Client: My target is the ATP-binding sugar transporter Gifsy-2: MANAFDALAARMDAVTTARFGREVVINGTVFTGVESHFLPEMGPVSGDGLSVVVFSPDYRPHRNHQVVYQGESYIVTRHQMFNGKPQIWLE

The starting binder is this nanobody: QVQLVESGGGLVQSGDSLRLSCTASGRTSGITNMGWYRQAPGKRRELVADIDVEGDTVYADSVKGRFTISRDNTKDTVYLQMNSLKPEDTAVYYCNAFDGVSERDYWGKGTQVTVSS

Computed backbone of the complex, before any changes:
């Protein structure tokens, strides 16, 4: 069984994705993502633009990945890790 | 702050191969991605291929299976092997480097590739 921290983190992730999770398709593969402004620990968002935290351990981010989100097409312009999850900027 | 020098362009016939190279110099420690873009007359600049420091690649659909990007991290050099060239590949090819720290793109001067039928 996972340790207590892992179990708590999994429950918090499940609540977050249940409330704010949306389908994000990256290079044809479906993931669950949450827009960064819905995450309270993110703090103030600098600059303009849409960013999404991908709630999947299997996604490895890369500039120029093709993304379909809410019926619109984007590319990944930059990325970083946020709390162990990939955060991607879409333009 | 980063300089990019391309080489390898030229005039070739349909079906031929070319290999482009691009070397980065200057403050290169923050570069996370290097790649190639191209611009044909009357068209917008488009991605051809991108490679990151871990060797992961992205290709435009129009070049998959024909072009291969590779990187020599010891020399800050990126290569584009272009096989089975077609007239629609005719364009100016630009080397790009992206600095993940400053979040800036750097561009080479471009090298002409012309593919005649």
């Amino acid at each position: 069984m996972a340790n207590a921290f892992d179990a708590l983190a999994a429950r918090m992730d499940a609540v977050t994705t249940a409330r704010f999770g949306r389908e994000v398709v990256i290079n044809g593969t479906v993931f669950t993502g949450v827009e960064s402004h819905f995450l309270p620990e993110m703090g103030p968002v600098s600059g303009d633009g849409l960013s999404v935290v991908v709630f999947s351990p299997d996604y490895r981010p890369h500039r120029n990945h093709q993304v379909v989100y809410q019926g619109e097409s984007y590319i990944v312009t930059r990325h970083q890790m946020f709390n162990g999850k990939p955060q991607i900027w879409l333009e | 702050q980063v300089q990019l020098v391309e080489s390898g362009g030229g005039l070739v016939q349909s079906g031929d191969s070319l290999r482009l190279s691009c070397t980065a110099s200057g403050r290169t420690s923050g570069i996370t991605n290097m790649g190639w873009y191209r611009q044909a007359p009357g068209k917008r600049r488009e991605l051809v291929a991108d490679i990151d420091v871990e060797g992961d690649t992205v290709y435009a659909d129009s070049v998959k299976g024909r072009f291969t990007i590779s990187r020599d991290n010891t020399k800050d050099t990126v290569y584009l092997q272009m096989n089975s060239l077609k007239p629609e590949d005719t364009a100016v090819y630009y080397c790009n480097a992206f600095d993940g720290v400053s979040e800036r793109d750097y561009w080479g001067k471009g090298t002409q590739v012309t593919v005649s039928s």

How does it sit on the target?

Consultant: All structures and outcomes here are computed rather than measured, with each effect resting on a score for the predicted interface. Numbering runs sequentially along each chain, without an antibody scheme.

The nanobody sets acidic side chains against an arginine-rich patch. In CDR2, its D52, E54 and D56 form salt bridges with target R60, while D50 and D52 hydrogen-bond to target H62 and V58 rests against it. Binder N33 in CDR1 and F98 in CDR3 lie against target R63, which pairs with binder D105. Binder E103 pairs with target R78, and framework residues Y37 and L47 meet target N64.

Client: What does E54L+D56G do to the binder?

Consultant: The predicted effect is strongly negative. Both changes remove carboxylates that pair with target R60, so lost charge attraction is a likely cause. The variant has no reliable placement from which to read new contacts.

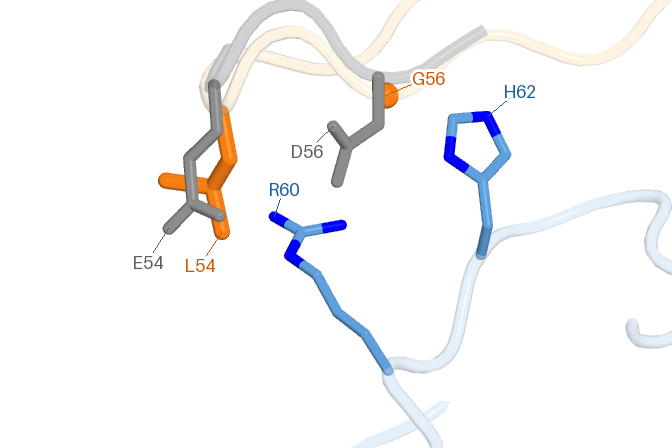
E54L+D56G is overlaid on the earlier design's pose near target R60 and H62, with old side chains gray, new ones orange and target residues blue. Here and below, any dashes link polar atoms that lie close in one sampled model; the text follows the consensus of the predictions, so the two can differ.

Client: And D50R+D52I?

Consultant: It is inferior to the start by the score. The aspartates hydrogen-bond to target H62, and D52 also pairs with R60. The new pose is uncertain, but isoleucine cannot make those bonds, and arginine probably suits a positive patch poorly.

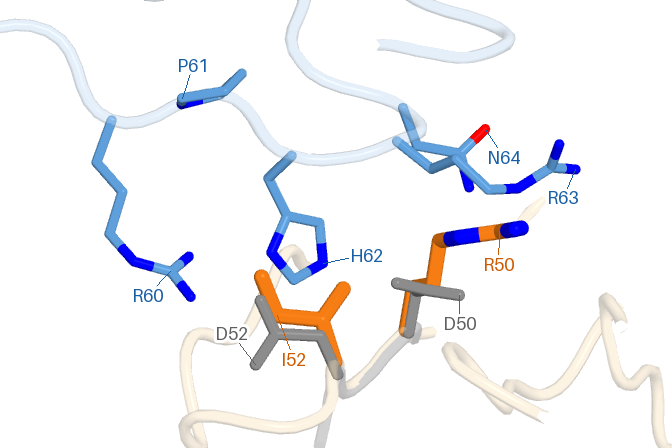
D50R+D52I is overlaid on the earlier pose, beside target R60 through N64.

Client: How about D50R+E54K+D56L?

Consultant: This is expected to be a much weaker binder. Acids that engage target H62 and R60 give way to positive or hydrophobic side chains. Repulsion is plausible, though no dependable pose shows it.

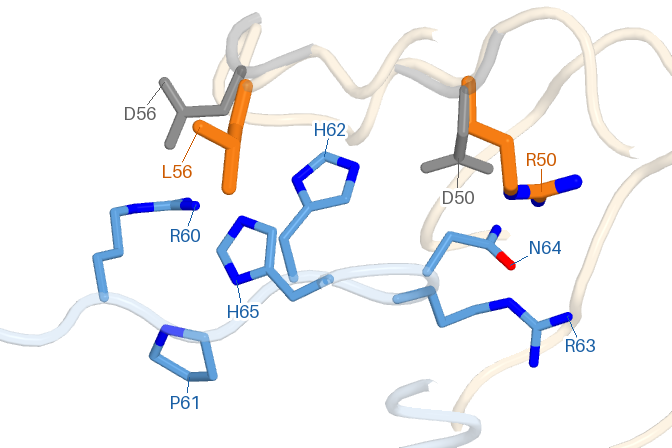
D50R and D56L are superimposed on the earlier pose, beside target R60 through H65.

Client: What happens with V58D+E103L?

Consultant: By the score, it is far inferior to the start. Binder V58 offers target H62 a nonpolar surface, and E103 forms a salt bridge with target R78. The changes alter the character of both, and either could be responsible, since the new contacts are unresolved.

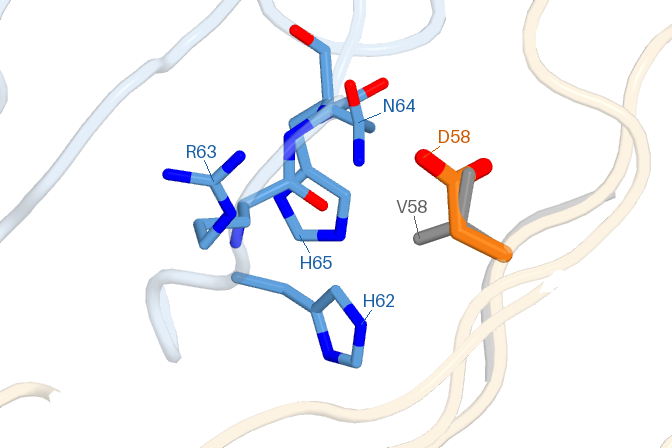
V58D is laid over the earlier pose near target H62 through H65.

Client: What about I51T+D52E+E54Q?

Consultant: The predicted effect is negative. Binder I51 only grazes target H62, whereas D52 engages both H62 and R60, and E54 pairs with R60. Lengthening one acid and neutralizing the other may disturb that arrangement, but the variant's placement is too uncertain to tell.

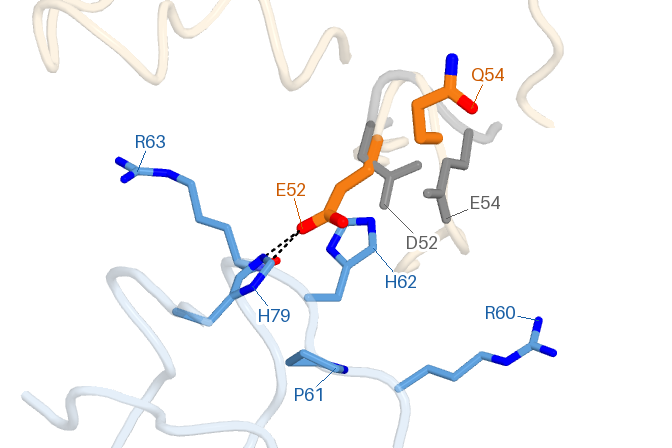
D52E and E54Q appear with target R60, H62 and nearby residues.

Client: And N33Q+E54S+F98H?

Consultant: A much weaker binder is expected, so the start remains the running best. Binder N33 and F98 lie against target R63, and E54 pairs with target R60. Both arginines may lose support, though without a trustworthy pose or separate changes the cause stays open.

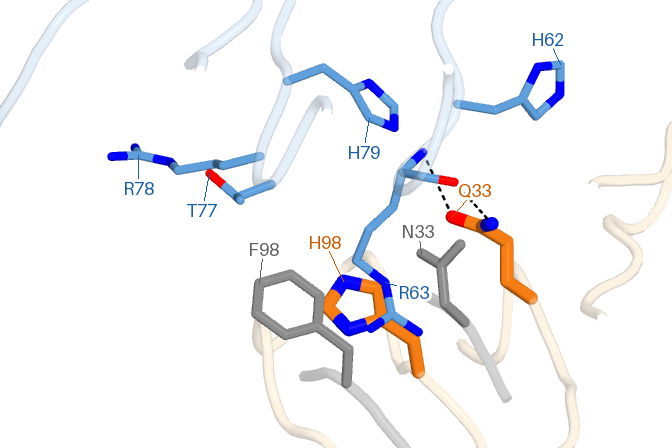
N33Q and F98H appear with target H62, R63 and T77 through H79.

Client: How does F98W+E103D fare?

Consultant: It is superior by the score and becomes the running best. Where F98 lies against target R63, the larger W98 also reaches R78 and H79. The shorter D103 keeps the packing and salt bridge with target R78, while binder N33 slips away from R63. The broader aromatic surface plausibly helps, but the two changes are not separated.

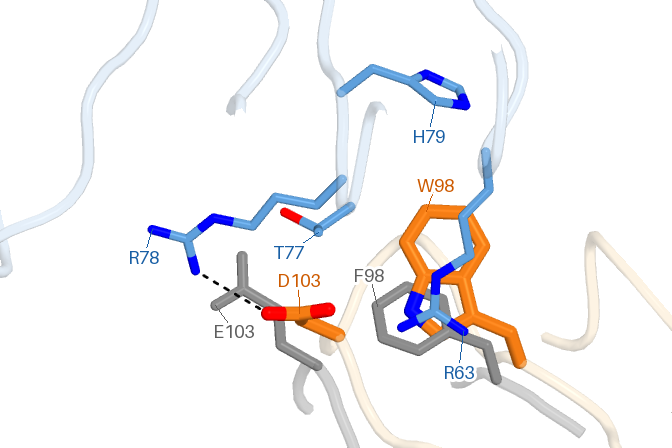
F98W+E103D is shown with target R63, T77, R78 and H79.

Client: On that background, what does V58Y+N96E do?

Consultant: Its predicted effect is strongly negative. Binder V58 now nestles against target H62 and N64, and N96 just brushes target R63. Tyrosine may be too bulky, or glutamate may fit poorly despite its charge. No clear pose settles the matter.

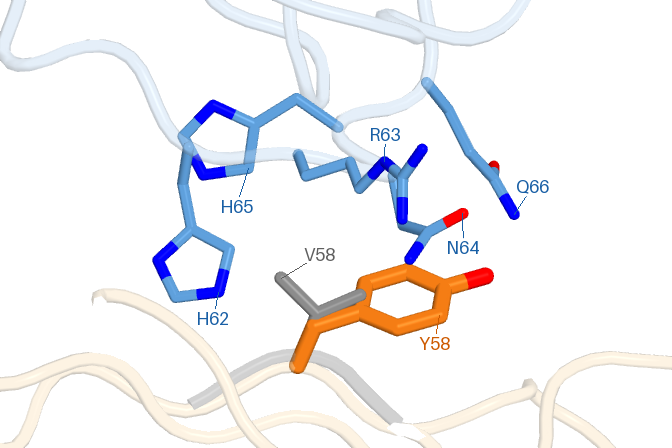
V58Y is overlaid on the earlier pose beside target H62 through Q66.

Client: What about T32S+N33T+V53D?

Consultant: This variant is expected to be a stronger binder, and all three changes carry forward. Binder positions 32 and 53 make no consistent target contact before or after. N33 skims target H62 and R63, and T33 skims only R63. Binder D50 gains a hydrogen bond to target N64, hinting at an indirect effect, but the changed residues' own contacts do not explain the gain.

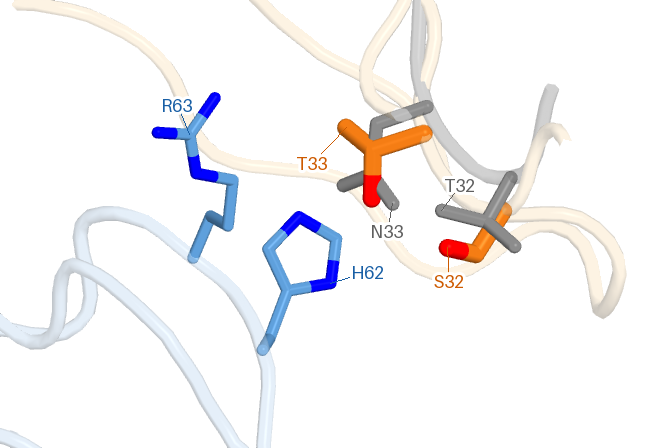
T32S and N33T are shown with target H62 and R63.

Client: And T33I+I51V?

Consultant: It is far inferior to the running best by the score. I33 sits more closely against target R63 than T33 does, but V51 loses a faint contact with target H62, and binder D52 loses its hydrogen bond to that histidine. Closer packing may come at the expense of nearby polar geometry, though these shifts hardly explain so large a drop.

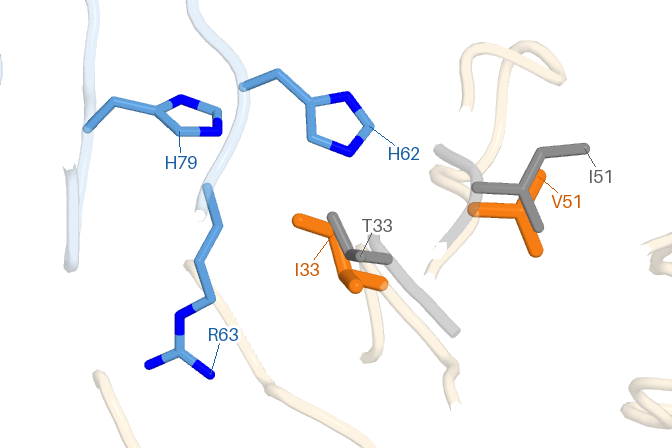
T33I+I51V appears with target H62, R63 and H79.

Client: What comes of D52E+D56Y?

Consultant: The prediction is a much weaker binder. In the running best, D52 rests on and hydrogen-bonds to target H62, and D56 pairs with target R60. The variant cannot be placed reliably. Both variants containing D52E fare poorly, suggesting that length matters there, although neither isolates it.

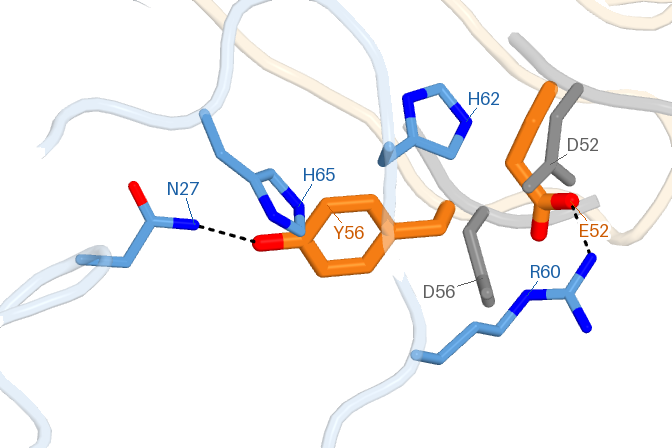
D52E+D56Y appears with target N27, R60, H62 and H65.

Client: How about V58I+D105N?

Consultant: The predicted effect is strongly negative. Isoleucine adds bulk where V58 meets target H62 and N64, and asparagine removes the charge D105 offers target R63. The resulting pose is unclear, so either could matter. Even modest chemical changes can be costly.

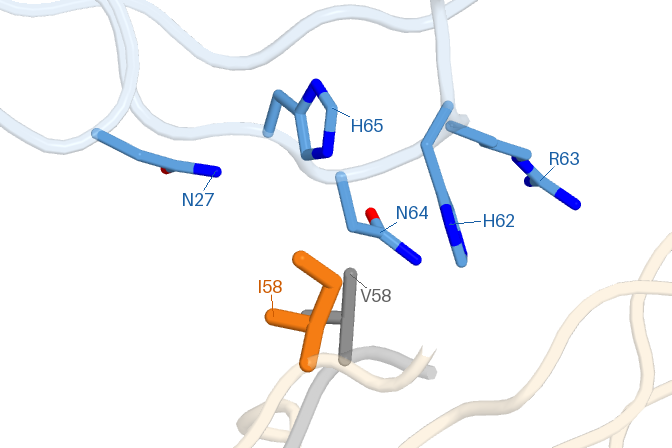
V58I is shown with target N27 and H62 through H65.

Client: What does E54D+W98F do?

Consultant: By the score, it is far inferior. The salt bridge from E54 to target R60 dwindles to a glancing contact with D54. F98 still lies against target R63 and R78 but lacks tryptophan's reach to H79. Both side chains shrink, and either lost contact may contribute.

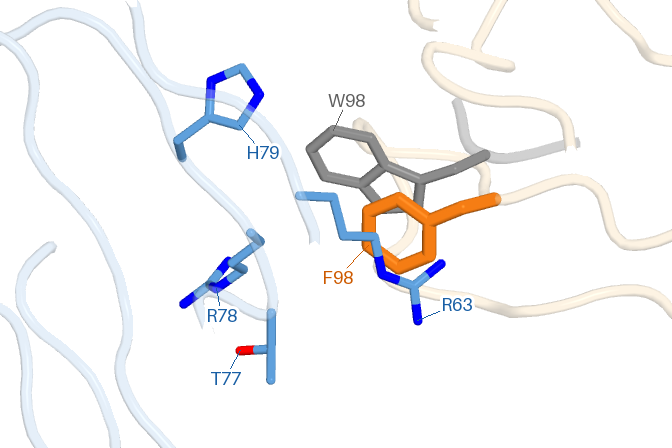
W98F is shown with target R63, T77, R78 and H79.

Client: And D56F+W98L?

Consultant: A weaker binder is expected. F56 trades the salt bridge with target R60 for packing against it, and there is a backbone hydrogen bond with target H62. L98 retains target R63 but loses R78 and H79, which fits the idea that a broad ring is useful there.

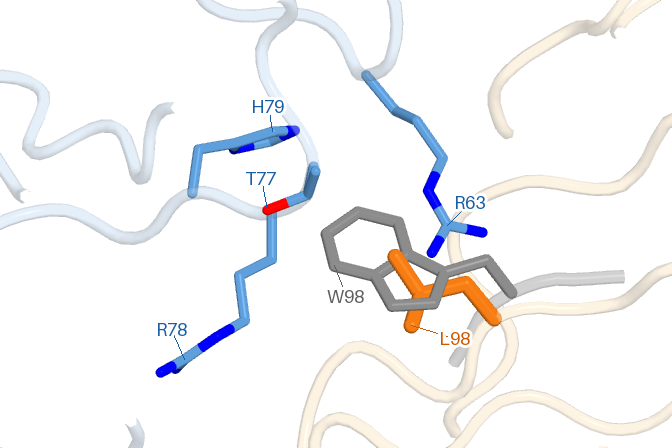
W98L appears beside target R63 and T77 through H79.

Client: What about I51T+D56A?

Consultant: The predicted effect is about neutral, and the running best stays. T51 grazes target H62 just as I51 does. A56 gives up the salt bridge to target R60 and only brushes R60 and H62. That bridge therefore seems dispensable in this background, unless T51 compensates.

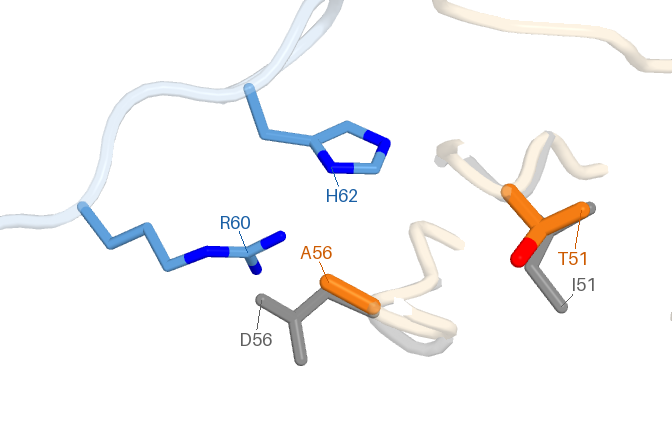
I51T+D56A is shown with target R60 and H62.

Client: How does T33E+E54D fare?

Consultant: It is superior by the score and becomes the running best. Whereas T33 only skims target R63, E33 lies against H62 and R63 and hydrogen-bonds to the R63 backbone and to H79. D54 keeps the salt bridge to target R60 this time, while binder D50 loses its hydrogen bond to target N64. Glutamate's reach and polar tip offer a plausible explanation, though T33E is never tried alone.

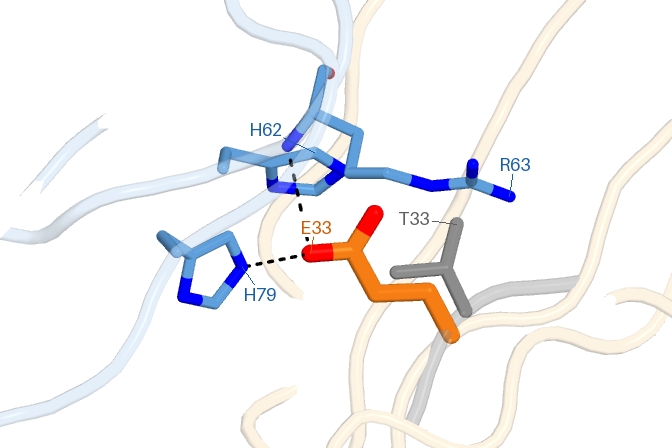
T33E is shown with target H62, R63 and H79.

Client: Which design is best overall?

Consultant: That variant, which differs from the start by T32S+N33E+V53D+E54D+F98W+E103D. It is far superior to the start by the score, and its interface is predicted with moderate confidence.

Its sequence is: QVQLVESGGGLVQSGDSLRLSCTASGRTSGISEMGWYRQAPGKRRELVADIDDDGDTVYADSVKGRFTISRDNTKDTVYLQMNSLKPEDTAVYYCNAWDGVSDRDYWGKGTQVTVSS

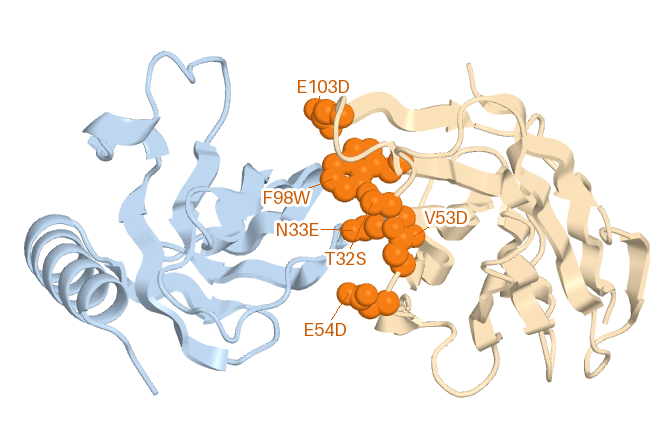
The whole final complex shows the target in pale blue, the binder in pale orange and side chains that differ from the start as orange spheres.

Client: So what does this target want from a binder?

Consultant: The predictions favor well-placed acids facing its arginines: binder position 54 at target R60, D105 at R63 and D103 at R78. Binder D56 also pairs with R60 but appears less necessary. They favor a broad aromatic at binder 98, spanning target R63, R78 and H79, and a glutamate at binder 33 that reaches the R63 backbone and H79. Around target H62 and N64, the best design keeps short acids at 50 and 52, compact V58, and framework Y37 and L47, those last two never being varied.

The predictions disfavor stripping several acids from CDR2 or replacing them with positive residues, enlarging or charging position 58, shrinking W98, and neutralizing 103 or 105. Every variant combines changes, so each of these preferences is an inference.